Designing a minibinder against a bacterial Cu-Zn superoxide dismutase

The binder covers a surface of bacterial Cu-Zn superoxide dismutase made mostly of loops, where glycine, proline and histidine lie among a few charged side chains. It is a 64-residue helical minibinder that meets the target chiefly through its third helix. All structures and binding outcomes here are computed predictions, and none comes from an experiment.

Target: MKYAVLGLIASVTATAALAATPTANLQINLKNSTGGSAGTVTLTEAPNGVLLRLEAKGLTPGWHGLHFHEKGDCSAAGFTSAGAHVHGKASVVHGLLNPNGNEAGDLPNLYVAADGTGTAELFSSYTSLSGAGARPALMDTDGSALVIHANPDDHKTQPIGGAGPRVACGVIPKG

Starting binder: QKIGPEELKVIIKLIKEILKLANAKDLERSREFREEFKKSGKTKNSAYDFIEFLQKMLSSLKRR

A model of the two together, with the target as the first chain:
């Protein structure tokens, strides 16, 4: 004598809601050489780098080189207070297309439309905001700057790919 | 376009800071850029490249 007991086992699948890790992001203002606004940049910590959302304005039309600079100080004329590009080594070689390139602050060019605006997303695979993945931290003890140059970066030639003078600067604060 | 007095002041200041820290090997390493700047006709474009080179050199000297 066999009887089947249909036990309805209600499996309570407790879906543990994983708390989303807050995405670290930072919005900075760009200033031009006269102290006025040159737009904004939003920097977001990514698993393998830093994502930039640029909304630049008041720039000359065409391609512009831009780089992370090692000091969060846009106060000097010509933005010289921002220092050199972010680099991890004492011997610095510029260029995303340079086979010997080792400059962590290197970035793709920004295009600026005829009305003086540039909207883009760019990615840095060589930096972090706070040191993730052993990449240089932009928010270190003296911060960093995002600097836009007047001319295109050719991504190869020294010292800065022919990018020319600094025309906009935004402070990335220290951590 | 000729280099102006503002760019020259920045160059002189950077050279002075470098000379406080640099040894003979460091200065020989920089020779190509110094000679290129002397030969360039000292336009604003060449002055900006030289300023960027000098800032990189100064940053590297401070890190060691």

Each mutant is built from the current lead, initially the starting binder, and compared with it. Residues numbered up to 63 below are the binder's, and all higher numbers are the target's.

1. Q: Val10, in the first helix, only grazes the target's Thr80. True or false: Val10Glu is predicted to bind less well than the current lead. A: False; it is predicted to bind about as well. Glu10 rests against Thr80, but this peripheral contact seems to add little, and the mutation is not kept.

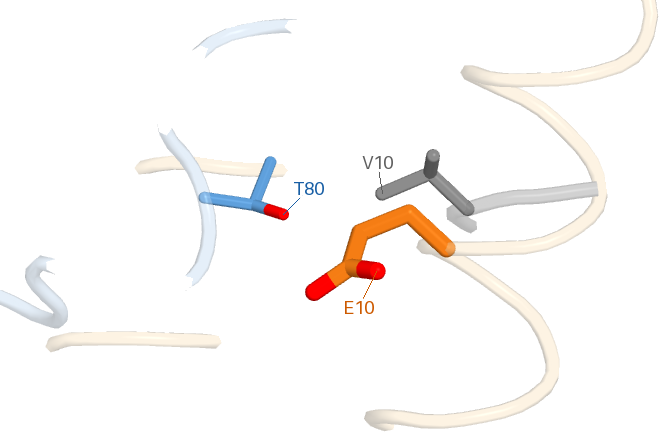
Val10Glu beside Thr80, with the old side chain gray, the new one orange and target residues blue. Dashes in these pictures mark polar contacts in a single prediction; the description keeps to bonds found in a majority of the models.

2. Q: Lys56, in the third helix, forms a salt bridge with Glu103, lies against Pro159 and hydrogen-bonds to its backbone. Is Lys56Asn favourable or unfavourable for predicted binding? A: Unfavourable. Asn56 touches only Val92, and Glu52 also loses Pro159. A short, neutral side chain probably cannot replace lysine's links in this setting.

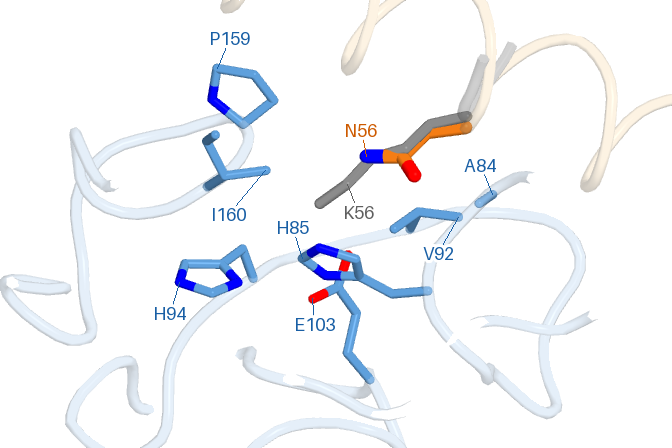
Lys56Asn with Val92, Glu103 and Pro159.

3. Q: Val10Ile enlarges the hydrophobic side chain that brushes Thr80. How is it expected to fare against the current lead? A: About equally. Ile10 packs against Thr80, while Gln55 loses its hydrogen bond to Arg166. Position 10 appears tolerant, and valine stays.

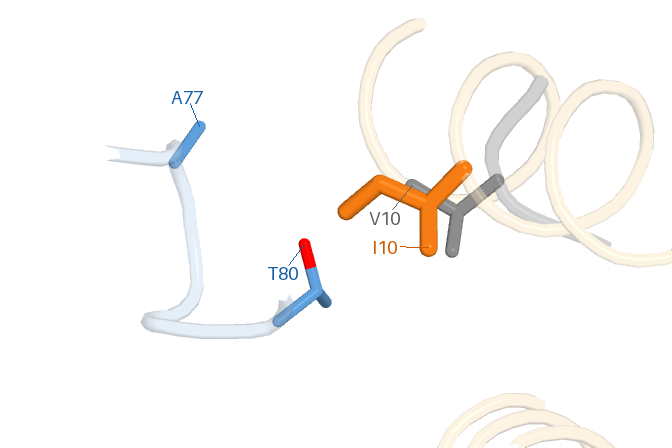
Val10Ile with Ala77 and Thr80.

4. Q: Asp49 touches Pro159, Glu52 touches Pro159 and Ile160 and pairs with Arg166, and Ser60 contacts Ala90 and hydrogen-bonds to its backbone. Does Asp49Glu + Glu52Gln + Ser60Asp raise, lower or preserve predicted affinity? A: It lowers it greatly. No reliable bound arrangement emerges. Removing the charge that pairs with Arg166 may contribute, but the three effects cannot be separated.

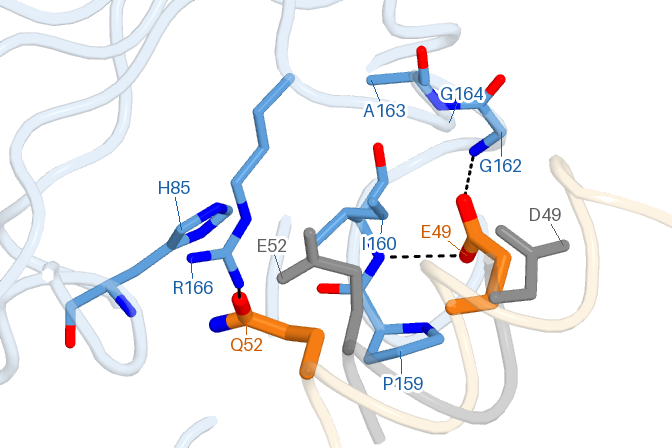
Glu52Gln and Asp49Glu near Pro159, Ile160 and Arg166.

5. Q: Gln55 hydrogen-bonds to Arg166 and the Thr80 backbone while lying over Gly83 and Ala84. Does Gln55Ser disrupt the modelled association? A: Yes, it weakens it. Ser55 retains only Ala84, and Arg63 slips off His87. Serine is polar but probably too short to span glutamine's partners.

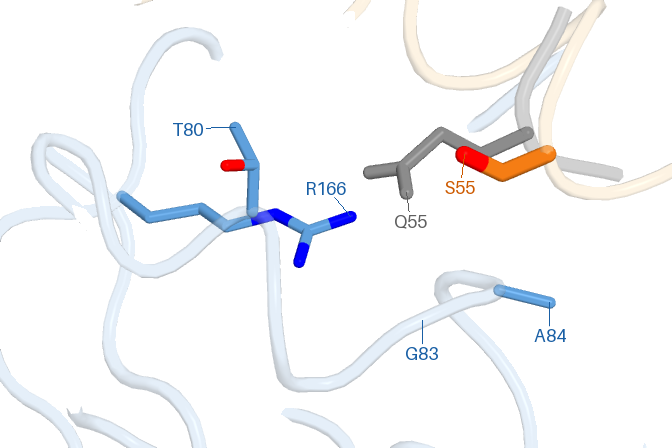
Gln55Ser with Thr80, Gly83, Ala84 and Arg166.

6. Q: Asn45 grazes Asn151, Tyr48 rests on Pro165, and Gln55 links Thr80 to Arg166. True or false: Asn45Tyr + Tyr48Phe + Gln55Thr is predicted to bind less well than the current lead. A: True, and by a wide margin. The mutant cannot be placed on the target with confidence. Shortening residue 55 is a plausible cause, given the serine result, though the other mutations may share the blame.

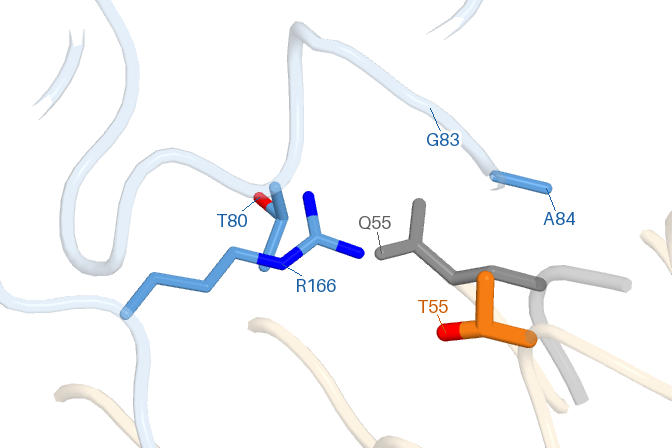
Gln55Thr, overlaid on the earlier design's pose, with Thr80, Gly83, Ala84 and Arg166.

7. Q: Phe53, in the third helix, lies against Pro159. State whether Phe53Ile is favourable or unfavourable for computed binding. A: Unfavourable. Ile53 still touches Pro159, so the contacts do not explain the decline. A side chain branched next to the backbone may fit this helical position poorly.

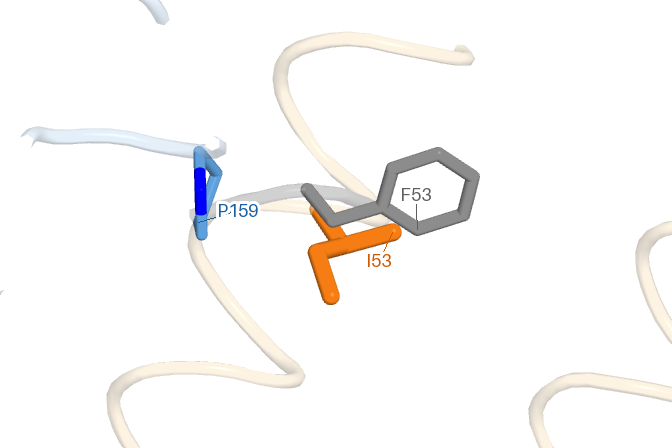
Phe53Ile with Pro159.

8. Q: Phe33, in the second helix, touches Pro159; Gln55 bonds to Thr80 and Arg166; and Arg63 pairs with Glu70 and rests on His87. How does Phe33Ile + Gln55Arg + Arg63Ile fare in prediction? A: Far worse, with no dependable binding mode. Arg55 could repel Arg166, and Ile63 cannot form a salt bridge, but neither effect is isolated.

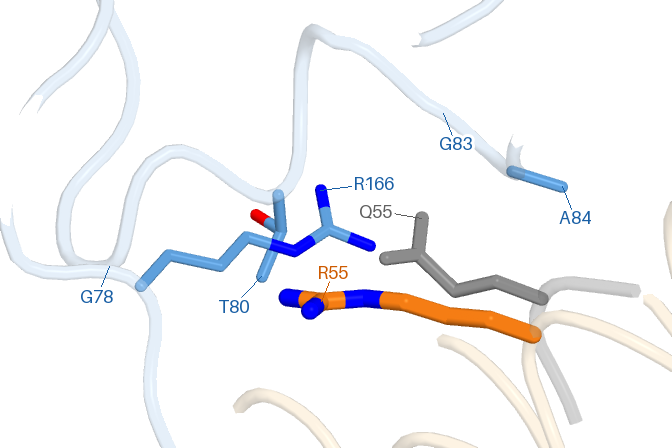
Gln55Arg, superimposed on the earlier design's pose, with Thr80, Ala84 and Arg166.

9. Q: Phe53Ala removes the ring that lies against Pro159. Is this predicted to be affinity-enhancing, affinity-reducing or neutral? A: Affinity-enhancing, and the mutant becomes the current lead. Ala53 makes no lasting target contact, but Asn45 gains a hydrogen bond to Asn151 and Tyr48 reaches Gly164 and Arg166. Further along, the Ser59–His87 and Ser60–Ala90 hydrogen bonds and the Arg63–His87 contact are lost. A small, helix-friendly residue may let the helix settle in a way that neither phenylalanine nor isoleucine allows.

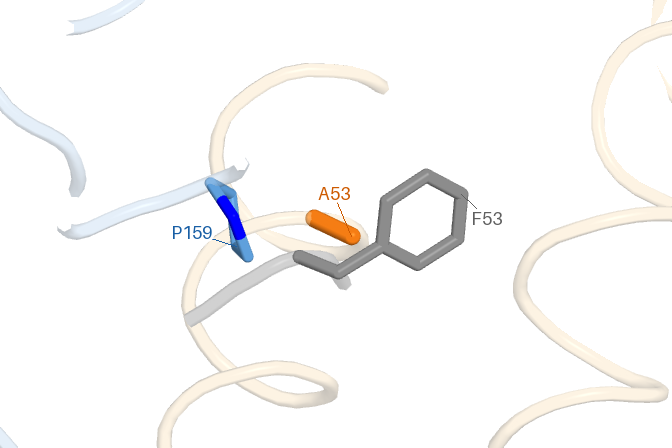
Phe53Ala with Pro159.

10. Q: Asp49 touches Pro159, while Lys56 now contacts Val92 and bonds to Glu103 and the Pro159 backbone. Does Asp49Lys + Lys56Ala disrupt the predicted association? A: Yes, it is weakened. Lys49 finds no stable partner, Ala56 simply rests on Pro159, and the binder shifts. Tyr48 trades Gly164 and Pro165 for Gly78, and Asn45 releases Asn151. New contacts with Thr80 and His87 apparently do not compensate, and either mutation could be responsible.

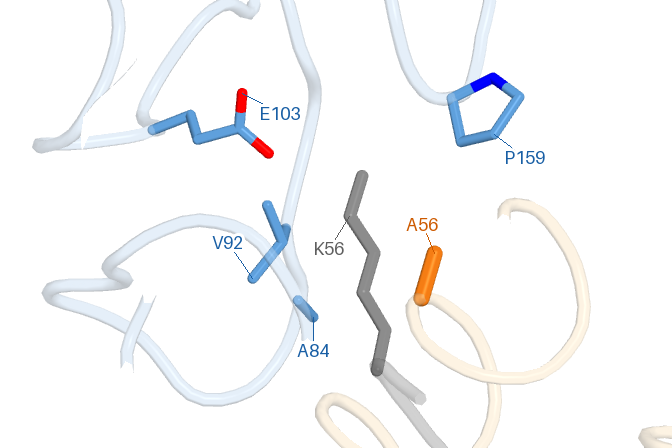
Lys56Ala with Ala84, Val92, Glu103 and Pro159.

11. Q: Asp49Asn neutralises a side chain that rests on Pro159. True or false: its expected binding falls below that of the current lead. A: True. Asn49 only skims Pro159, Ile160, Gly162 and Gly164. Despite gains elsewhere at Pro159 and His87, Glu52 loses its contacts with Ala84 and His85, including a backbone hydrogen bond. With these neighbours, the amide seems unable to seat itself.

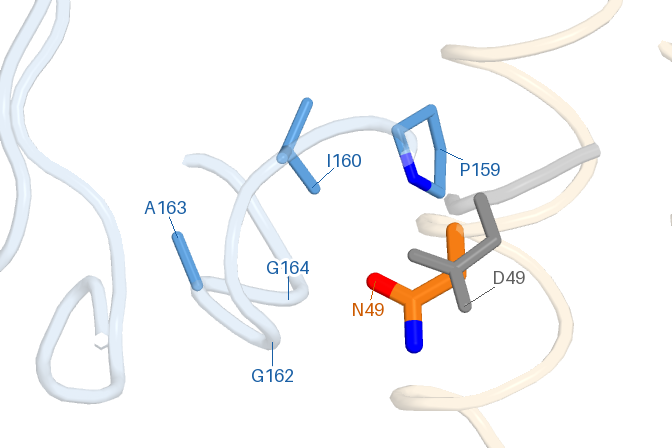
Asp49Asn with Pro159, Ile160, Gly162 and Gly164.

12. Q: Asp49 touches Pro159. Glu52 contacts Ala84, His85, Pro159 and Ile160 and pairs with Arg166, but lies near the like-charged Glu103, Lys56's salt-bridge partner. Is Asp49Asn + Glu52Asp + Lys56Ser favourable or unfavourable for predicted binding? A: Favourable, and all three carry into the new lead. Asn49 now packs against Ile160 and Gly162 and hydrogen-bonds to the Gly164 backbone. Asp52 keeps Ile160 and the Arg166 salt bridge without approaching Glu103, while Ser56 makes only glancing contacts. Phe33 and Ala53 meet Pro159. Since Asp49Asn alone is predicted to hurt, the gain needs at least one of the other mutations. Shorter side chains may let the helix sit closer, and relieving the repulsion may make lysine dispensable.

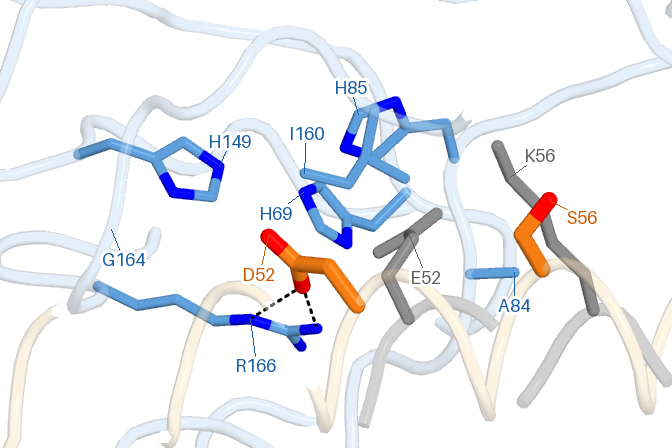
Glu52Asp and Lys56Ser with Ala84, His85, Ile160 and Arg166.

13. Q: Tyr48 covers Gly78, Gly164 and Pro165, and Gln55 still bonds to Thr80 and Arg166. How does Tyr48Asn + Gln55Leu compare with the current lead in the models? A: It fares much worse. Asn48 no longer reaches Gly78, and Leu55 merely touches Thr80. Val10, Phe33 and Ser59 also lose packing. Leucine cannot supply glutamine's hydrogen bonds, a likely cost, although losing the tyrosine ring may matter too.

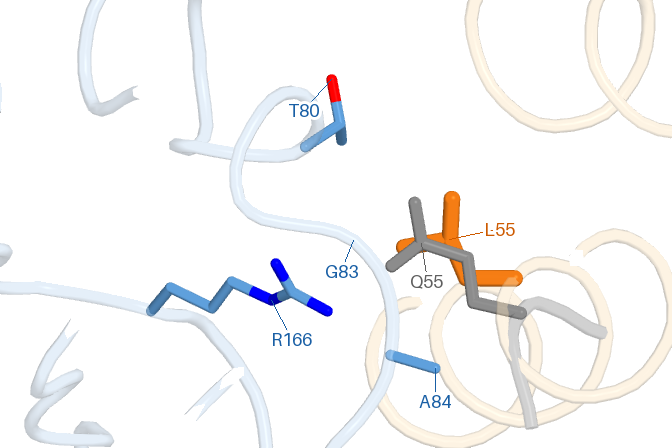
Gln55Leu with Thr80, Gly83, Ala84 and Arg166.

14. Q: Phe33 rests on Pro159, and Arg63, at the end of the third helix, pairs with Glu70 and touches His87 and Ala90. Classify Phe33Trp + Arg63Tyr by its predicted effect on affinity. A: Affinity-enhancing, so this becomes the current lead. Trp33 stays on Pro159. Tyr63 gives up the salt bridge but lies along Gly88, Lys89 and Ala90, hydrogen-bonding to the Gly88 backbone. Asn49 adds a bond to the Ala163 backbone, while Ser60 leaves Ala90. Broad rings plausibly suit these exposed loops, but neither mutation can claim the gain alone.

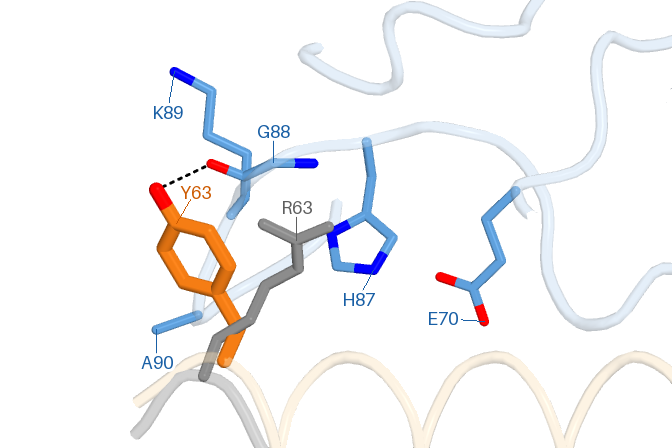
Arg63Tyr with Glu70, His87, Gly88, Lys89 and Ala90.

15. Q: Ser59, in the third helix, hydrogen-bonds to both Glu70 and His87. Does Ser59Asn disrupt the computed association? A: Yes, severely. Asn59 keeps His87 but loses Glu70, and Tyr63 loses its bond to Gly88. A small hydroxyl seems to fit between the two partners where a larger amide does not.

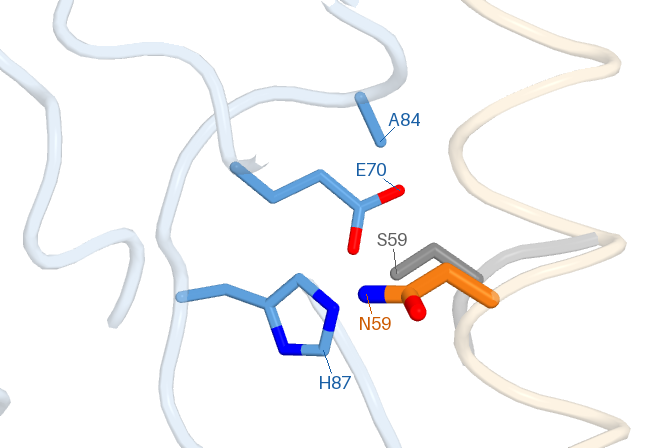
Ser59Asn with Glu70, Ala84 and His87.

16. Q: Val10 touches Thr80, Asp52 touches Ile160 and pairs with Arg166, and Tyr63 lies along Gly88 to Ala90. True or false: Val10Phe + Asp52Gln + Tyr63His is predicted to bind less well than the current lead. A: True, far less well. Phe10 still meets Thr80. Gln52 adds contacts with His85 and Pro159 but replaces the salt bridge with a hydrogen bond, and His63 holds nothing steadily. Trp33 leaves Pro159, and Asn49 loses Gly162 and Ala163. The changes at 52 and 63 are the likelier causes, though neither is tested alone.

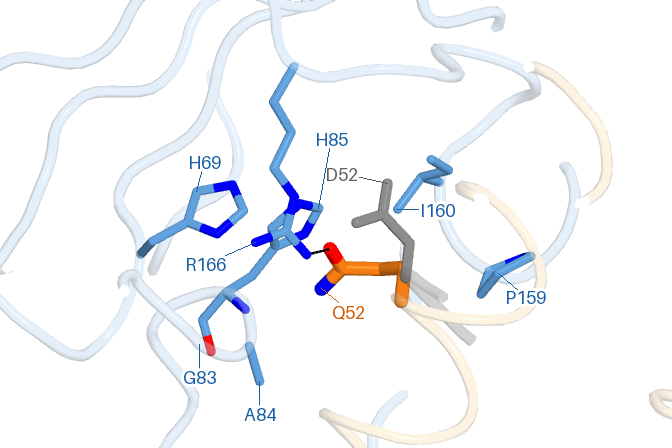
Asp52Gln with His85, Pro159, Ile160 and Arg166.

The best design overall is mutant 14, which carries Phe33Trp + Asp49Asn + Glu52Asp + Phe53Ala + Lys56Ser + Arg63Tyr. It is predicted to bind far better than the starting binder, and its interface is modelled with confidence.

Final binder: QKIGPEELKVIIKLIKEILKLANAKDLERSREWREEFKKSGKTKNSAYNFIDALQSMLSSLKYR

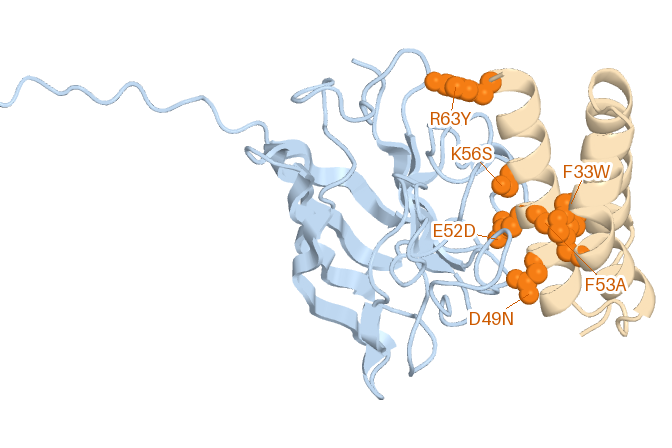
The final complex, with the target pale blue, the binder pale orange and the side chains that differ from the start as orange spheres.

The predictions favour a binder whose third helix lies close to the target's loops and bonds to their exposed backbone. Single mutations give the clearest guidance: Gln55 to span Thr80 and Arg166, Ser59 to bridge Glu70 and His87, and a small Ala53 beside Pro159. Combined mutations support a short acidic residue at 52 facing Arg166, accompanied by Ser56 and by Asn49, which bonds to the Ala163 and Gly164 backbone. They also support aromatic rings on the loops: Trp33 on Pro159, Tyr48 over Gly164 and Pro165, and Tyr63 along Gly88 to Ala90. Asn45 adds a bond to Asn151, while position 10 accepts glutamate or isoleucine with little effect.

The predictions argue against shortening Gln55, enlarging Ser59, placing isoleucine at 53, or introducing asparagine at 49 or 56 without adjusting the neighbours. Glutamine at 52 also looks risky, although it appears only alongside other mutations.